Interviewer: The target is an archaeal chemotaxis phosphatase CheX-like domain-containing protein, possibly just one domain of it: MENGFEKEMLEQILRATSLKSLIYLEVFIGRVVKLESLSIHWTSEQLGRETEKDSLISQIELREGENLVGSIHLVFPREMAFQVAKEMYEDLIPEISERHVLDMLEEMTNIISAPLTEAITFCHHTTVLPSVARVMSPEEFKSSPVDGGLVLEVKMDGEMRGGIFFVMEKGTVKKIRRMLKMKARG

The starting minibinder is: MPESKLTREELAEYKELRRSGRGLVAFRRIVRAHGLSSAVLSALANAGLDEDEDVYDELPDEARAIVRAA

The two are predicted to dock like this:
Amino acid sequence: MENGFEKEMLEQILRATSLKSLIYLEVFIGRVVKLESLSIHWTSEQLGRETEKDSLISQIELREGENLVGSIHLVFPREMAFQVAKEMYEDLIPEISERHVLDMLEEMTNIISAPLTEAITFCHHTTVLPSVARVMSPEEFKSSPVDGGLVLEVKMDGEMRGGIFFVMEKGTVKKIRRMLKMKARG
Amino acid sequence: MPESKLTREELAEYKELRRSGRGLVAFRRIVRAHGLSSAVLSALANAGLDEDEDVYDELPDEARAIVRAA
Repeated sequence: MENGFEKEMLEQILRATSLKSLIYLEVFIGRVVKLESLSIHWTSEQLGRETEKDSLISQIELREGENLVGSIHLVFPREMAFQVAKEMYEDLIPEISERHVLDMLEEMTNIISAPLTEAITFCHHTTVLPSVARVMSPEEFKSSPVDGGLVLEVKMDGEMRGGIFFVMEKGTVKKIRRMLKMKARG
Repeated sequence: MPESKLTREELAEYKELRRSGRGLVAFRRIVRAHGLSSAVLSALANAGLDEDEDVYDELPDEARAIVRAA
């Protein structure tokens, strides 16, 4: 069907690229990361942003100049984040602080965001730049607006529980769909 | 851009070990030999996708190119 082929292509790109982000994460934490589920939501419907109690969330915004393109969130259970940080700094740090854990989470968000940022840049046909990562509360995360674009939700299980949430702004979705449709026509 | 110095043999070993659940062992060897860079990460992630998922077989050529370049 001609209608929606660019929509399917965008979904395929986002699914494959997010799997690259999971491999990046697995590499950096030294733990097996198992995909539990991957969902793409195209509607403006209110989506529950479910997190384990006491989760830590780190966010990167993607921008083309001043325009917000989207945002990427890494969601980590607090207990797990501390355990991972403890393993990373075990050598000479006698006691891991919360600051160490938050710094680690922000660095991990920077790293795992790269495949999605690059894929969007290619689809968008203009350079999209990531912000500095920042930690946010679960309340702020749940209250963040979704303007009816696209939400990619990746849930992980196994040795690493948590998730990646990517919110793509409505205007960005429209532009990328137009670009993919035009490129297909040649 | 040829930023990755990974050989085909190193990638094949990574894929084989990943299939058996020991991908992290191969990864640590590669990082020790080559260091960690965006090019090394992208190459390993692409190799991992080739091994764990048939996702590339379902992608149109253009989409596959975007994913591999990312």

Where does it sit?

Designer: On a largely helical surface, including target residues I13, K20, I23, Y24, V27 and F122. Every structure and effect here comes from computed predictions, with nothing measured. Each variant is compared with the template, the best design so far.

Interviewer: Binder E62, in helix 5, rests against target K183. How would you categorise E62D?

Designer: Affinity-neutral in the prediction, so the template stays. The shorter aspartate keeps the charge but only grazes K183, suggesting that close packing there matters little.

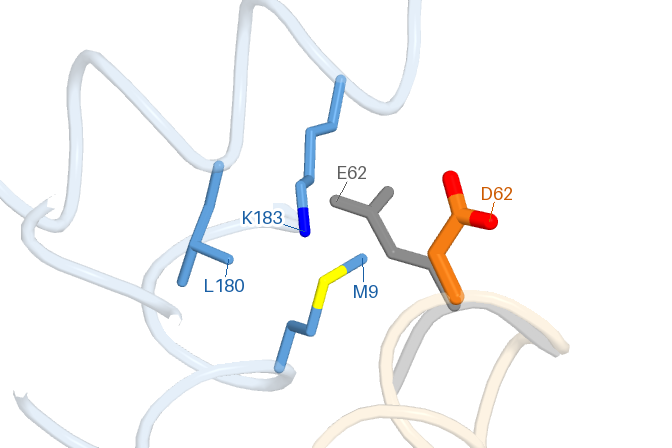
E62D near target M9, L180 and K183, with the old side chain gray, the new one orange and target residues blue. Here and below, any dashes link polar atoms that lie close in one sampled model; a bond that most other predictions lack is treated as absent in the text.

Interviewer: Binder G48, in helix 3, just brushes target I23. Is G48A a gain-of-binding variant?

Designer: Yes, it gains predicted binding and becomes the template. Alanine still only brushes I23, but binder V55 picks up target L19, P60 picks up Q12, and R68 gains a backbone hydrogen bond with K20, while R18 leaves I23. Alanine may steady the helix better than flexible glycine.

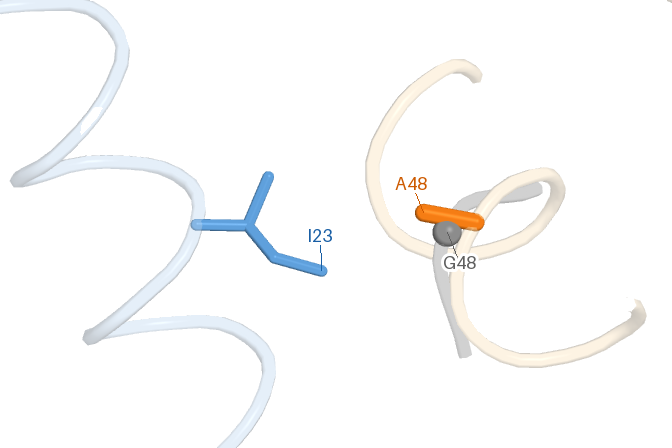
G48A beside target I23.

Interviewer: Binder V31, in helix 2, has no steady target contact. V31M would impair recognition: true?

Designer: Not true; predicted recognition stays steady, and we keep valine. Methionine only skims target V27, and small contact gains elsewhere may be offset by losing the R68 bond to K20.

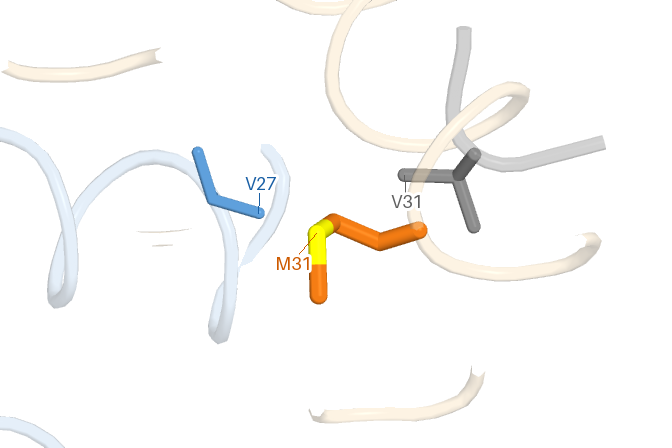
V31M beside target V27.

Interviewer: Binder L41 in helix 3 lies on target Y24 and V27, loop residue L59 on Q12, and A63 in helix 5 on I13. Where does L41K+L59T+A63V fall?

Designer: It is predicted to reduce affinity, so it is dropped. V63 adds target M9 and Q12, but K41 loses V27, T59 hardly reaches Q12, and binder P60 loses its packing. Replacing two leucines with polar residues plausibly weakens hydrophobic cover, though no mutation is isolated.

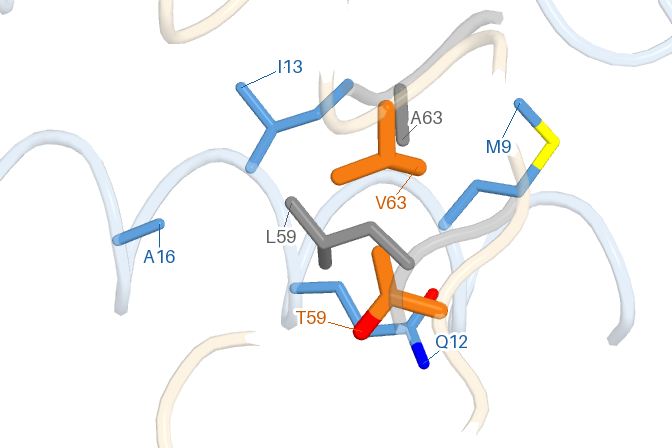
A63V and L59T with target M9, Q12, I13 and A16.

Interviewer: Binder R28 grazes target G30, E62 forms a salt bridge with K183, and I66 nestles against I13, A119, F122 and C123. Does R28H+E62S+I66Q gain binding?

Designer: No, it loses predicted binding heavily and is discarded. The model cannot place it reliably, so there are no new contacts to read. Polar glutamine in a hydrophobic patch is one suspect, and removing the salt bridge is another.

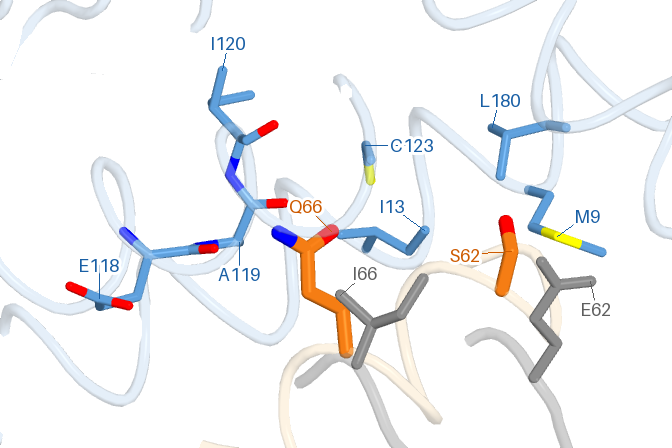
I66Q and E62S laid onto the template's pose, near target I13, A119, C123 and L180.

Interviewer: Binder L24 touches target G30 and R31, S42 hydrogen-bonds with K20 and Y24, and E62 pairs with K183. Would L24F+S42Y+E62L impair recognition?

Designer: Yes, predicted recognition is severely impaired, and the template stands. F24 keeps only G30, Y42 lies on Y24 without the hydrogen bonds, and L62 touches M9 and K183 without the salt bridge. Binder A45 also leaves K20 and I23. Bulky tyrosine may displace helix 3, but the three effects cannot be separated.

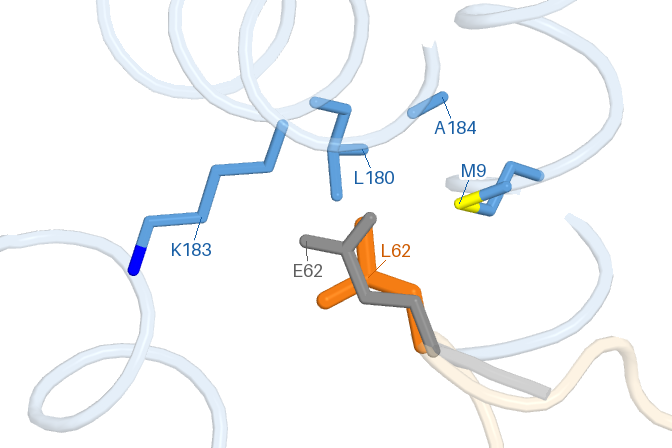
E62L with target M9, L180, K183 and A184.

Interviewer: Binder P60 contacts target M9 and Q12, A63 contacts I13, and A70 sits on P115, E118 and A119. How do you classify P60H+A63W+A70H?

Designer: Strongly affinity-reducing in the prediction, and not kept. No dependable pose emerges. Three larger side chains together may crowd the interface, or losing proline may loosen the loop; this variant cannot say which.

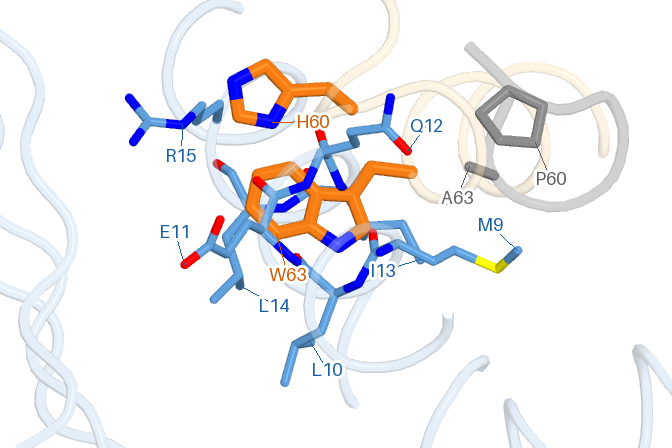
A63W and P60H laid onto the template's pose, near target M9, Q12 and I13.

Interviewer: In binder helix 2, L24 touches target G30 and R31, and F27 touches V27. In helix 3, S38 grazes Y24. Should L24D+F27M+S38R count as gaining binding?

Designer: Yes, it gains predicted binding, and all three enter the template. D24 lies lightly against G30, R31 and V32, M27 covers E26 and V27, and R38 reaches A114. Binder R28 now hydrogen-bonds to the G30 backbone and L44 meets V27, although S42 loses its K20 bond. Aspartate may suit the positive R31 nearby, but the credit belongs to the set.

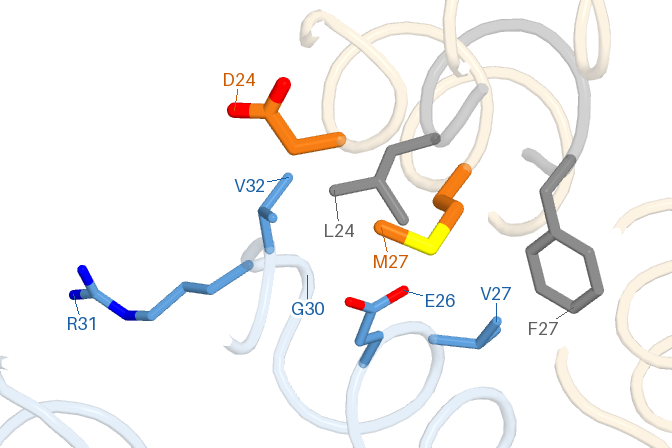
L24D and F27M with target E26, V27, G30, R31 and V32.

Interviewer: Binder A69, in helix 5, leans on target F122. Is it true that A69L would impair recognition?

Designer: Not true; modelled recognition holds steady, so alanine remains. Leucine meets the same F122 and nothing new, so its extra bulk probably buries little.

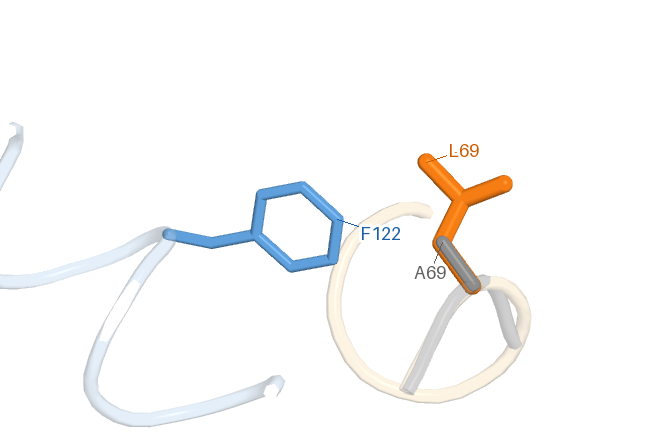
A69L beside target F122.

Interviewer: Binder A63 touches just target I13. What category does A63W take on its own?

Designer: Affinity-enhancing, by prediction, and it joins the template. Tryptophan spans target I13, A119, F122, C123, M179 and L180, apparently filling a hydrophobic pocket and taking over much of binder I66's packing. Binder L59 gains I13, V67 gains T17, and S42 regains its K20 bond. The earlier collapse therefore probably involves P60H, A70H or their combination with tryptophan, though the template also differs.

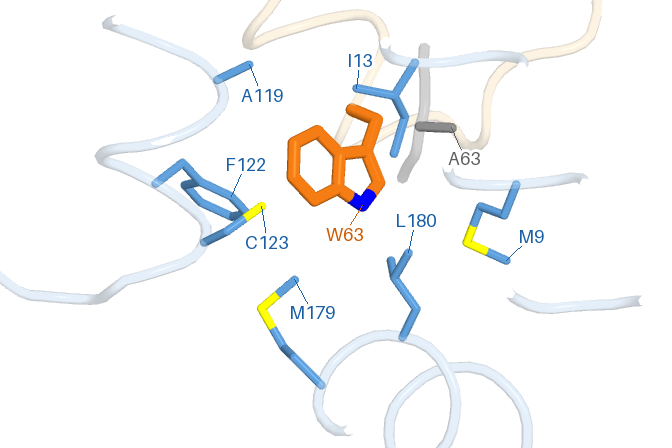
A63W with target M9, I13, A119, F122, C123, M179 and L180.

Interviewer: Binder L49, in helix 3, packs against target L19, K20 and I23. Is L49Q a gain-of-binding variant?

Designer: No, the predicted loss is large, with no trustworthy pose, so leucine stays. Those two hydrophobic residues and the lysine's carbon chain likely need a nonpolar partner. Glutamine is similar in size but would bury a polar amide.

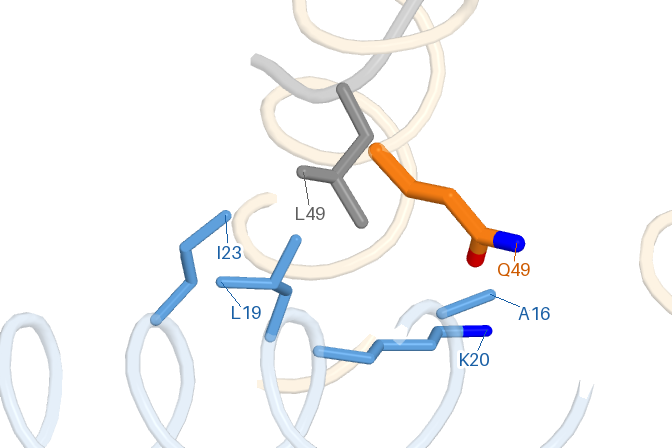
L49Q laid onto the template's pose, with target A16, L19, K20 and I23.

Interviewer: Binder loop residue L36 rests on target F28. L36I would impair recognition: true?

Designer: True, predicted recognition is impaired, and we retain leucine. Isoleucine still meets F28, while binder P60 loses target M9. Branching nearer the backbone may suit this loop less well, but the contacts offer no clear explanation.

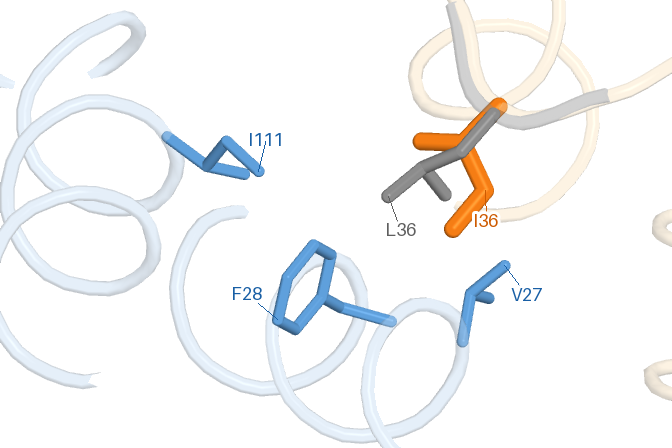
L36I with target V27, F28 and I111.

Interviewer: Binder R28 hydrogen-bonds to the target G30 backbone, S42 bonds to K20, and R68 bonds to K20 through its backbone. How would you categorise R28D+S42M+R68D?

Designer: Sharply affinity-reducing in the model, which finds no convincing placement, so it is set aside. Aspartate cannot donate arginine's hydrogen bond, and methionine lacks serine's hydroxyl. R68's backbone bond could in principle survive, but two charge reversals may also disturb the binder. The blame cannot be divided.

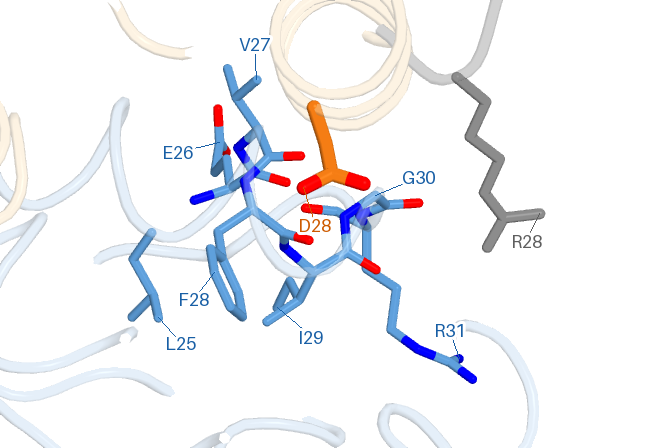
R28D laid onto the template's pose, near target F28, I29, G30 and R31.

Interviewer: Binder W63 occupies the pocket lined by target I13, A119, F122, C123, M179 and L180. Does W63K gain binding?

Designer: No, it loses predicted binding, and tryptophan stays. Lysine reaches M9, I13 and L180 but leaves the remaining pocket, and the gains at binder S42, L59 and V67 disappear. A slender, charged chain probably fills this space poorly.

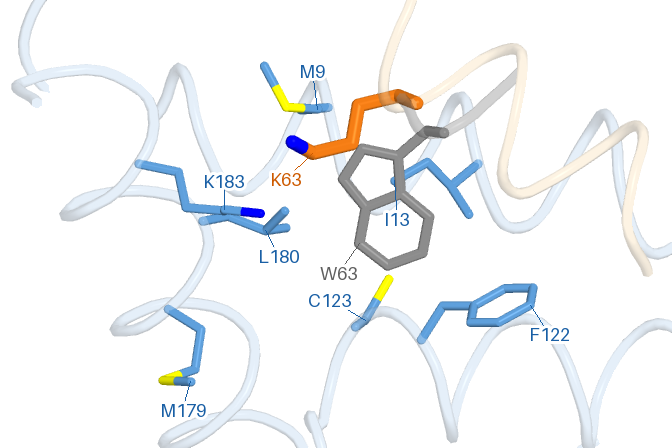
W63K with target M9, I13, F122, C123, M179, L180 and K183.

Interviewer: Binder loop residue E58 lightly touches target Q12. Would E58F impair recognition?

Designer: No, predicted recognition is about the same, and the template is unchanged. Phenylalanine packs against Q12, but laying a ring on this polar residue seems to add little.

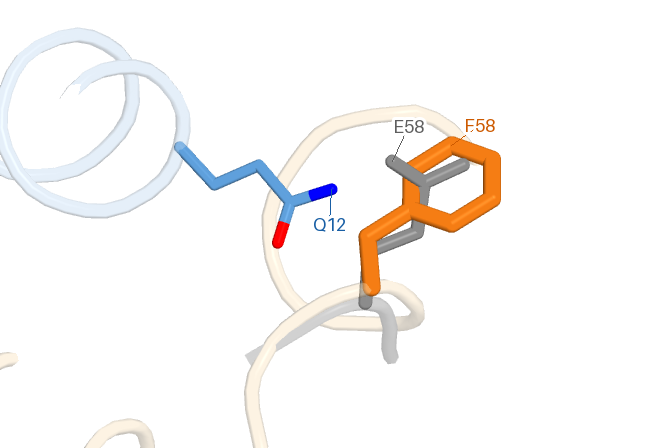
E58F beside target Q12.

Interviewer: Which design comes out best overall?

Designer: The one carrying L24D+F27M+S38R+G48A+A63W. It is predicted to bind far better than the start, with a confidently modelled interface: MPESKLTREELAEYKELRRSGRGDVAMRRIVRAHGLSRAVLSALANAALDEDEDVYDELPDEWRAIVRAA

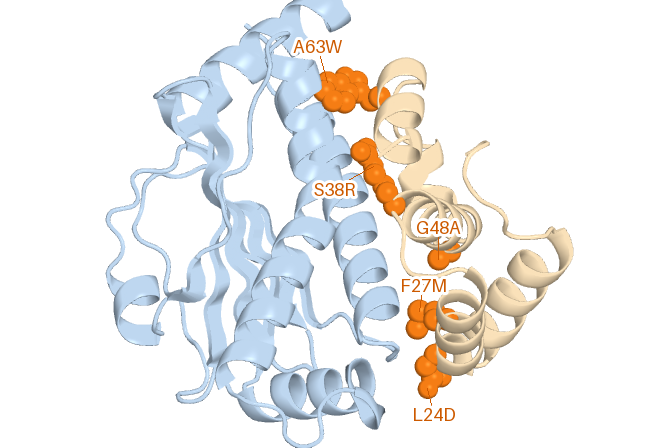
The final complex, with the target pale blue, the binder pale orange and side chains differing from the start as orange spheres.

Interviewer: What does this target want from a binder?

Designer: The predictions favor a large hydrophobic ring at binder 63, filling the pocket around target I13, F122 and L180, and leucine at 49, against L19, K20 and I23. They prefer leucine to isoleucine at 36, over F28, and alanine to glycine at 48. Binder L41, L44, A45 and M27 provide further nonpolar cover across target I23, Y24 and V27.

Polar contacts surround this packing. Target K20 hydrogen-bonds with binder S42, N46 and the backbones of V67 and R68, while binder R28 bonds to the G30 backbone. In the final model, binder R18, R38 and E62 form salt bridges with target E26, E118 and K183. These contributions are not isolated, and D24, M27 and R38 are supported only as a group.

The predictions argue against glutamine at 49 or lysine at 63 and, less certainly, against replacing several hydrogen-bonding residues or enlarging several interface residues at once. The larger hydrophobic side chains tried at 31, 58 and 69 bring no predicted benefit, so bulk seems most useful where the target offers a pocket.